A methionine on a helix of the target, an ADF-H domain-containing protein from Saccharomycetales, lay at the heart of the binding site. The same helix presented an alanine and a glycine, which offer little side-chain bulk, while a leucine in the N-terminal loop and a tyrosine on a strand extended the surface.

Target sequence: MSTGLYTFSNDTLQRLRKFRFSSGKGDSMEALVCSINKDTYEIVPEDDEVTSMEELVDELPDNSPRFVVLSYPIKLSDGRLKVPLVLVYWIPPTCGQEQRMLYAGAVELVREKTGVAKVIKIDDEDDFEDIESQLL

Starting minibinder, 76 residues: VVDELRKKFKEIKEELERLRKIEGDSEELIQAINVVDYYLYNIKYIDDDDEEAIKFLKKQLERMNKIANKYLRRQQ

This is the structural model for those sequences.
Amino acid sequence: MSTGLYTFSNDTLQRLRKFRFSSGKGDSMEALVCSINKDTYEIVPEDDEVTSMEELVDELPDNSPRFVVLSYPIKLSDGRLKVPLVLVYWIPPTCGQEQRMLYAGAVELVREKTGVAKVIKIDDEDDFEDIESQLL
Amino acid sequence: VVDELRKKFKEIKEELERLRKIEGDSEELIQAINVVDYYLYNIKYIDDDDEEAIKFLKKQLERMNKIANKYLRRQQ
């Protein structure tokens, strides 16, 4: 398990690993949304993986943070397919200070456990429409 | 209340740093120190009437003290 301040179950770690391996095979985006249980500090995935940006934005709460592991295929101008895997840190401006502090303390651990190199902070759902520019 | 919490987080940071120097590369202590630094930076945005933020910070102070006490016991 993880060290003292936040936890991941073995099932969650395995699901993150499976997500990472499956994301390189597809030609459509996939996202896995995770939250922190404020009572146990366990970082848990939501029930369903999402496969469209519209669906992802609809699932993000407007007053609470989330972590999003995002696989986003990009067709390059020369025809090659690039499939970056990133961590999106959703932190809307209306969330309370306790939620901000709870999630901010976990960002580096989540990046490490998901195996991604890049974290993108998003506080406005319109920024998801421009996310491709941040992935290149 | 917020000033008192700020002082207590500074004290626990000093204790965690002292323990880290003794323990070496403890990921738990390194992580705890980094999280305390984040709380110290953000405490200036918290008013004394923000009951949920104060409750959260008091709980985190308890958790940090528990970590520090674990390493104190190991040294004895």

In the starting binder, Y39 of helix 2, I46 of the following loop, and F56 and L57 of helix 3 gathered around target M101. Binder V35, M64 and I67 met target L5, and Y38 rested on target A104. Binder Q60 hydrogen-bonded to target Y41, and R63 to the backbone of target L5.

Each mutant of the binder was compared with the template, the best design up to that point. All structures and effects described here were computed, from predicted complexes evaluated at their interface, and none was measured.

The V35A/R63K mutant ranked far lower than the starting template. V35 had touched target L5 and G105, while R63 had lain against target L5 and Y41. Neither replacement kept a stable contact, the binder shifted, and I67 left target L5. Lysine retains the charge of arginine but lacks its reach and flat guanidinium group, which may explain the lost backbone hydrogen bond.

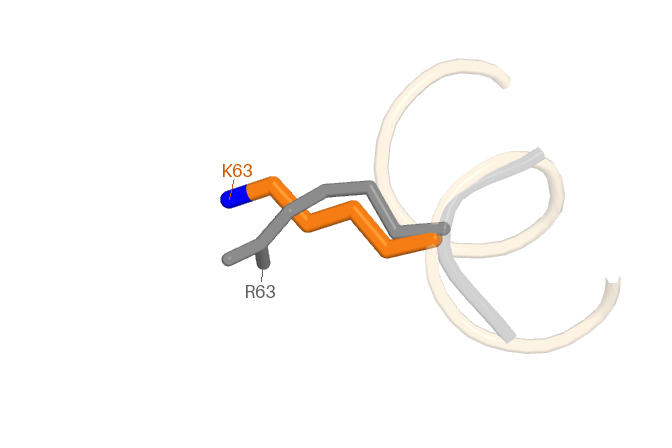
R63K, with the old binder overlaid on the new pose, the old side chain gray and the new one orange; target residues, blue in the close-ups, are here too distant to be drawn. These views use one predicted model apiece and draw its polar contacts as dashes; the discussion ignores those that don't recur across predictions.

Y45T with R63M came out far behind in the prediction. The binder could not be placed reliably, so its new contacts were unknown. Y45 had only grazed target Q97, making the likelier cause the methionine at position 63, whose side chain cannot donate a hydrogen bond to the target backbone.

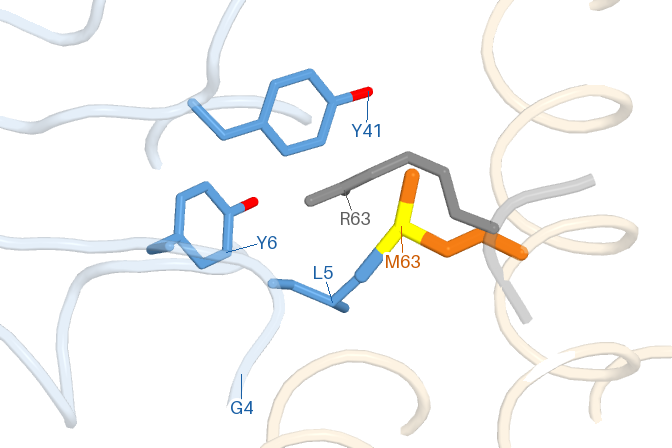
R63M, shown with target G4, L5, Y6 and Y41.

The Y39F/E52K mutant was predicted to bind more tightly, and both mutations entered the template. F39 stayed against target M101, presenting the same ring without its hydroxyl. On helix 3, K52 settled against target E98, which the glutamate had scarcely reached. A less polar neighbour for the methionine and an opposite charge for the acid were both plausible benefits, but could not be separated.

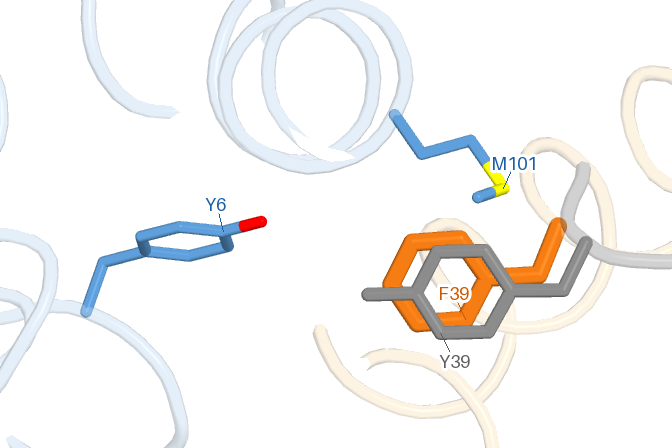
Y39F, shown with target Y6 and M101.

For Y38A with I46V, predicted affinity was higher, and the pair was carried forward. Y38 had covered target A104 and G105, whereas alanine met only A104. V46 preserved the loop's contacts with target Q97 and M101, and binder Q31 gained target G4. Smaller side chains may have let the binder sit more comfortably along the target helix.

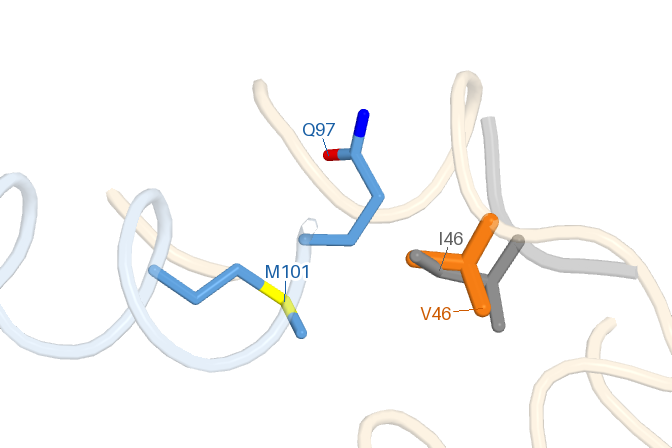
I46V in the binder loop, with target Q97 and M101.

N42I combined with A53G ranked far lower. On helix 2, I42 added target A104 to the asparagine's contact with target M101, but A38 lost target A104, V35 lost target G105, and F39 moved from target M101 to G105. Position 53 had only brushed the target, although glycine there could have loosened helix 3.

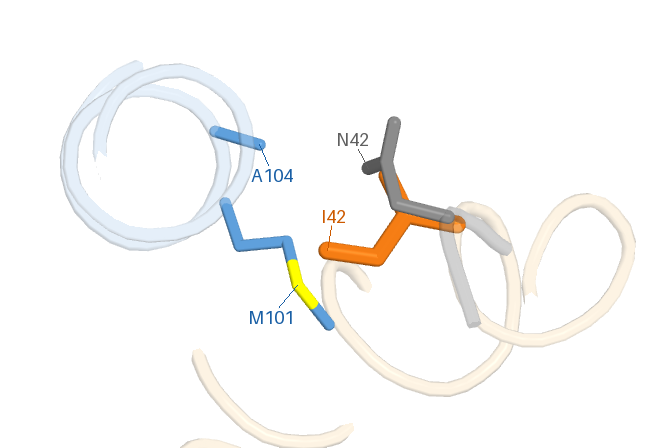
N42I, shown with target M101 and A104.

The K52Y/Q60R/K70E mutant was predicted to bind much more weakly, and it yielded no trustworthy placement. It removed both the lysine beside target E98 and the glutamine bonded to target Y41, putting bulkier groups in their places. K70 had made no lasting contact, so the other two mutations seemed the more probable causes.

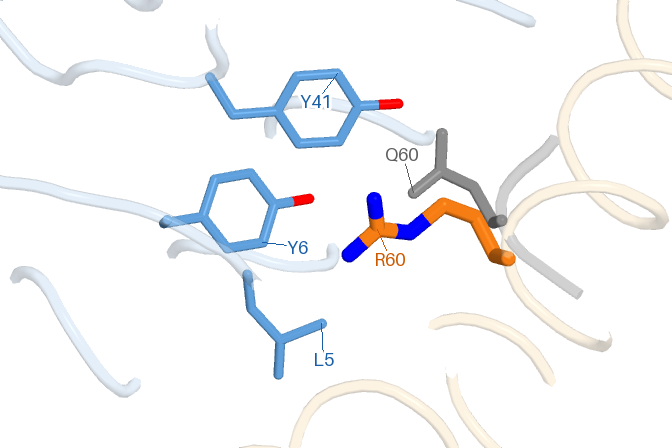
Q60R, shown with target L5, Y6 and Y41.

With V35L and D50T, the design came out far behind in the prediction, and its position on the target was uncertain. V35 had fitted among target L5, Y6 and G105, while D50 in the loop had hardly reached target Q97. Leucine may have been too long for the space at position 35, though an effect of the loop mutation could not be excluded.

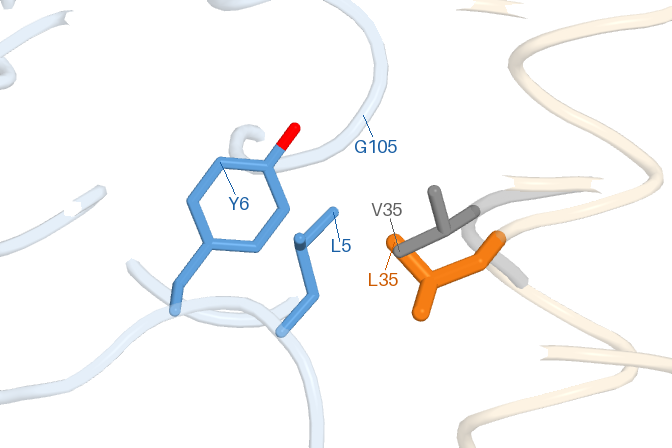
V35L, shown with target L5, Y6 and G105.

Q31S, V35A and M64L together ranked higher and became the new template. S31 gave up the glutamine's contacts with target G4 and L5, including a backbone hydrogen bond, and A35 retained only target G105. L64 took over from methionine against target L5. Meanwhile binder E27 reached target L109 and formed a salt bridge with target K113, and E28 met target G4. Trimming helix 2 may have brought its N-terminal end closer. Since V35A was tolerated here, its earlier showing alongside R63K more likely reflected the lost arginine.

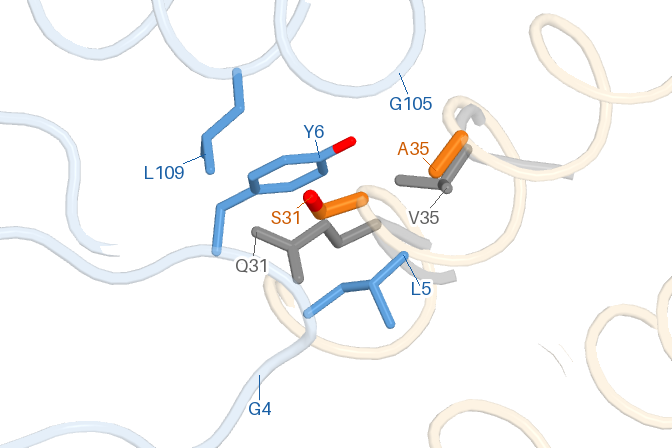
V35A and Q31S, with target G4, L5, Y6, G105 and L109.

Q60N with K70E left predicted affinity about the same, and the template was retained. The shorter amide of N60 still hydrogen-bonded to target Y41, suggesting that either amide could serve. Binder E70 and I67 picked up target T3, while L64 lost target L5.

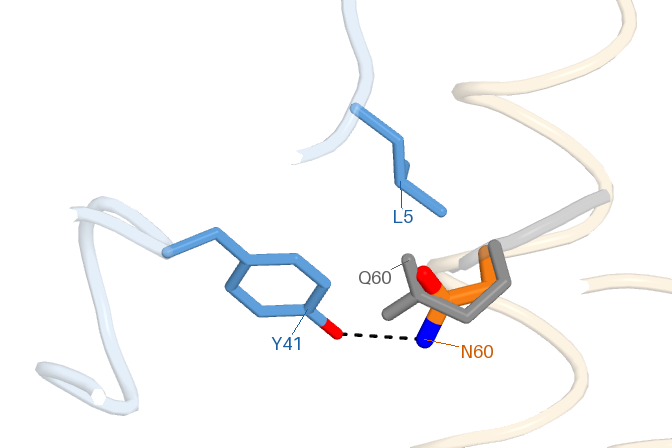
Q60N, shown with target L5 and Y41.

The K13L/N42I mutant ranked about level with the template and was not adopted. Position 13, on helix 1, had no persistent target contact in either form. I42 kept target M101 and added R100, and binder Y45 gained a backbone hydrogen bond with target Q97, while E27 lost target L109. Isoleucine at position 42 thus appeared tolerable, without evident benefit.

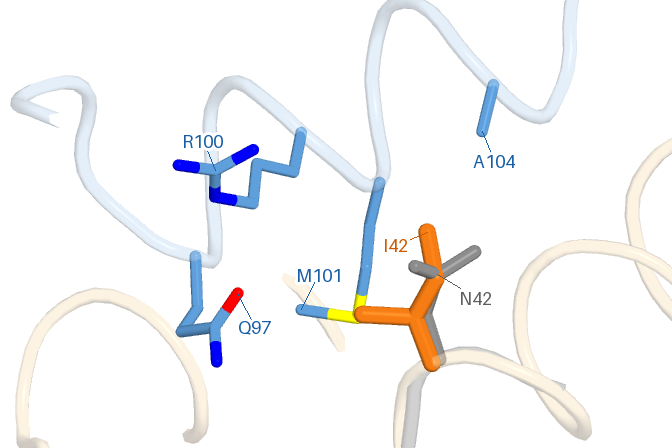
N42I, shown with target Q97, R100, M101 and A104.

Predicted affinity was far lower for N34D, N42I and L72Q combined. N34 had rested against target E108, and aspartate placed a negative charge beside that acid. I42 touched target M101 and A104, but F39 and V46 both lost target M101; position 72 stayed off the interface. Charge repulsion and poorer coverage of the methionine could each have contributed.

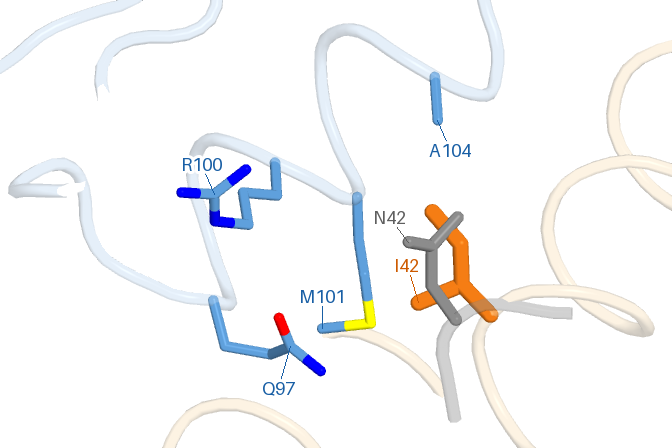
N42I on helix 2, with target Q97, R100, M101 and A104.

Q60Y paired with R63W ranked far lower. The binder shifted, with Y60 leaving target Y41 for L5, Y6 and the backbone of G105, and W63 touching only target G4. The original hydrogen bonds of both positions disappeared, as did the salt bridge from E27 to target K113. The large rings apparently could not be accommodated in the template's arrangement.

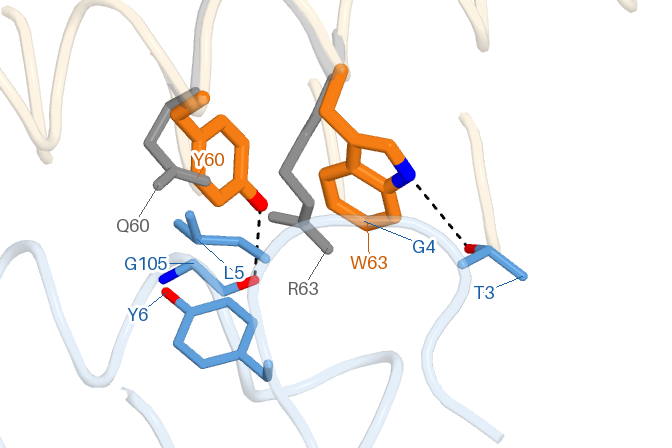
R63W and Q60Y, with the old binder overlaid on the new pose, beside target T3, G4, L5, Y6 and G105.

The E27M/K59M mutant was predicted to bind far more weakly. M27 lay against target E112, removing a like-charge pairing but giving up target L109 and the salt bridge to target K113. Position 59 remained at the fringe of target Y41, and I67 lost target L5. The salt bridge may have been worth more than the neighbouring repulsion cost.

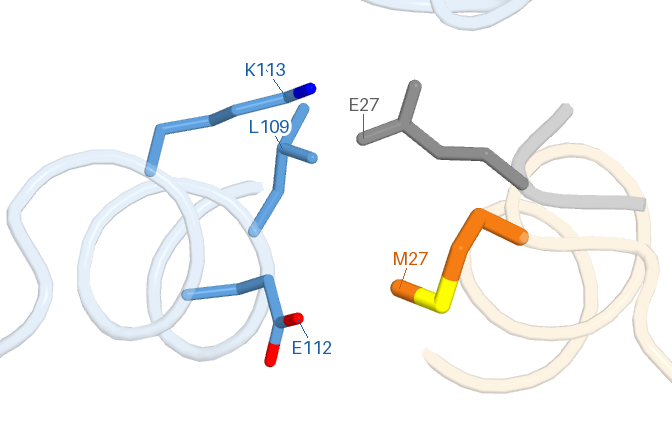
E27M, shown with target L109, E112 and K113.

N42I, A53G and K70E together came out behind in the prediction. I42 again added target A104, while F39 and V46 lost target M101 and E27 lost target L109. G53 only skimmed target M101, and E70 found no stable partner. Because N42I and K70E had each appeared in neutral mutants, suspicion fell on the helix-weakening glycine, although it was never tested alone.

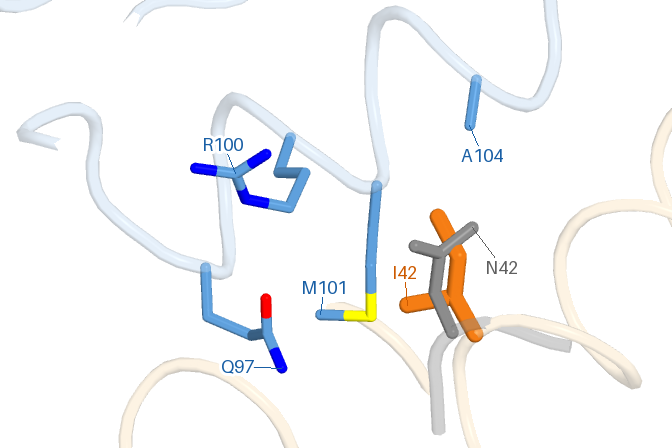
N42I beside target Q97, R100, M101 and A104.

The D50H/R63Y/I67V mutant ranked far lower. Y63 still lay against target L5 but lacked the arginine's backbone hydrogen bond and its contact with target Y41. The shorter V67 no longer held target G4 or L5, and binder L64 also left target L5, while E27 and E28 lost target L109 and G4, respectively. H50 removed a negative charge near target E98, but any benefit was probably outweighed by the lost contacts with the target's N-terminal loop.

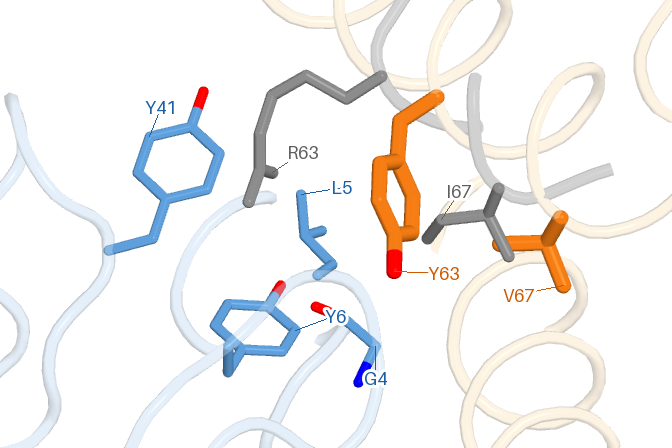
R63Y and I67V, with target G4, L5, Y6 and Y41.

For E28V, N34D and N42I, predicted affinity was lower. V28 extended its contact from target G4 to S2 and T3, and I42 stayed on target M101. However, D34 again sat near target E108, and K52 parted from target E98. The added packing on the target's N-terminal loop seemingly did not offset these electrostatic changes.

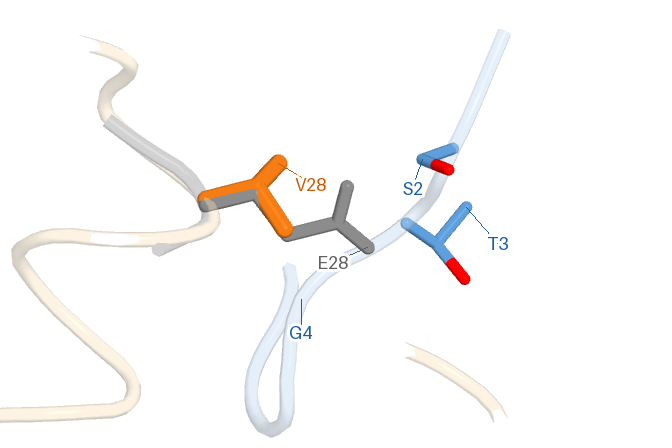
E28V, shown with target S2, T3 and G4.

E28H with K52Q came out about even in the prediction, leaving the template unchanged. H28 kept target G4 and added a hydrogen bond to target T3, which binder I67 and K70 also reached. Q52 only grazed target E98, where the lysine had rested, and E27 lost target L109. The gains and losses may have cancelled.

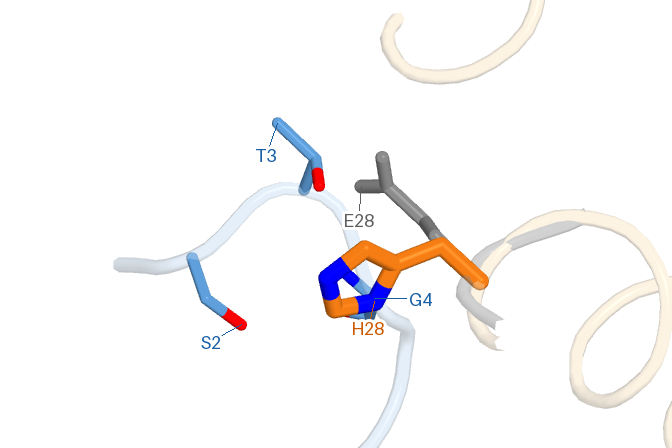
E28H, shown with target S2, T3 and G4.

The A38Y/D50K/K59R mutant was predicted to bind far more weakly. Y38 spread from target A104 onto G105, while K50 found no stable partner in place of the aspartate's approach to target E98. R59 hydrogen-bonded to target Y41, which the lysine had only brushed, and to the backbone of target D39. Binder E27 and S31 reached target T3, but E27, V46 and I67 lost target L109, M101 and L5, respectively. The restored ring at position 38 may have displaced the binder enough to outweigh the new hydrogen bonds.

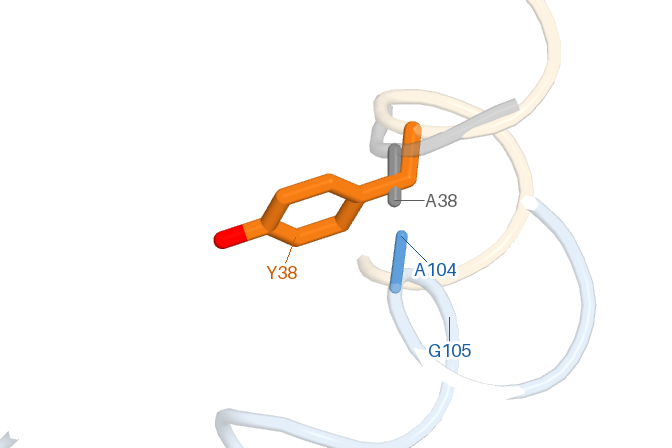
A38Y, shown with target A104 and G105.

A35Y with K59L came out far behind in the prediction. Y35 added target L5 and Y6 to the alanine's contact with target G105, while position 59 stayed at the edge of target Y41. Binder E27 lost target L109, E28 lost target G4, and F39 lost target L5. As with leucine, a large side chain at position 35 probably crowded the interface.

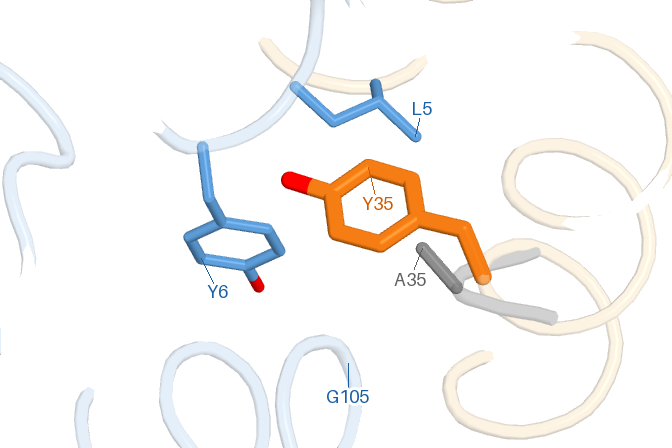
A35Y, shown with target L5, Y6 and G105.

The best design overall was the template carrying Q31S, V35A, Y38A, Y39F, I46V, E52K and M64L. It ranked far higher than the starting binder, and its interface was predicted with confidence.

Final sequence: VVDELRKKFKEIKEELERLRKIEGDSEELISAINAVDAFLYNIKYVDDDDEKAIKFLKKQLERLNKIANKYLRRQQ

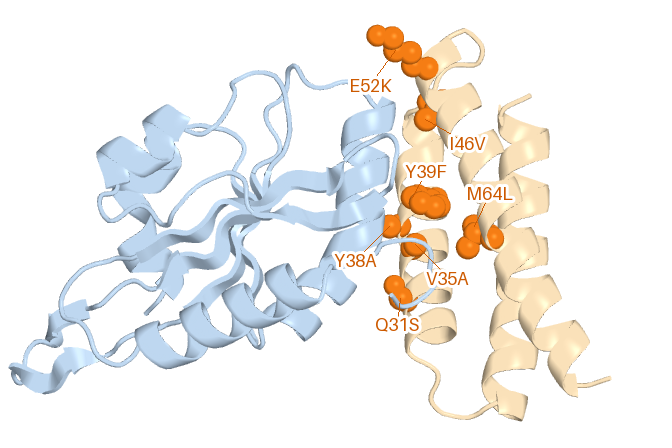
The final complex, with the target pale blue, the binder pale orange, and the side chains that differ from the start as orange spheres.

Taken together, the predictions favored a binder that enclosed two hydrophobic residues of the target. Binder F39, V46, F56 and L57 surrounded target M101, with N42 alongside, and binder F39, L64 and I67 covered target L5. Small side chains were favored at binder positions 31, 35 and 38, where helix 2 ran past target L109, G105 and A104. The preferred polar groups were an amide at position 60 for target Y41, arginine at 63 for the backbone of target L5, and glutamate at 27 for target K113. Lysine at 52 suited target E98 but appeared less essential.

The predictions disfavored mutants with bulky residues at binder positions 35, 38 or 60, an acid at 34 beside target E108, glycine at 53, or any of the tested replacements for R63. Because every mutant combined mutations, these preferences remained inferences. Extra contacts at the rim did not raise predicted affinity when they came at the expense of packing around target M101 and L5.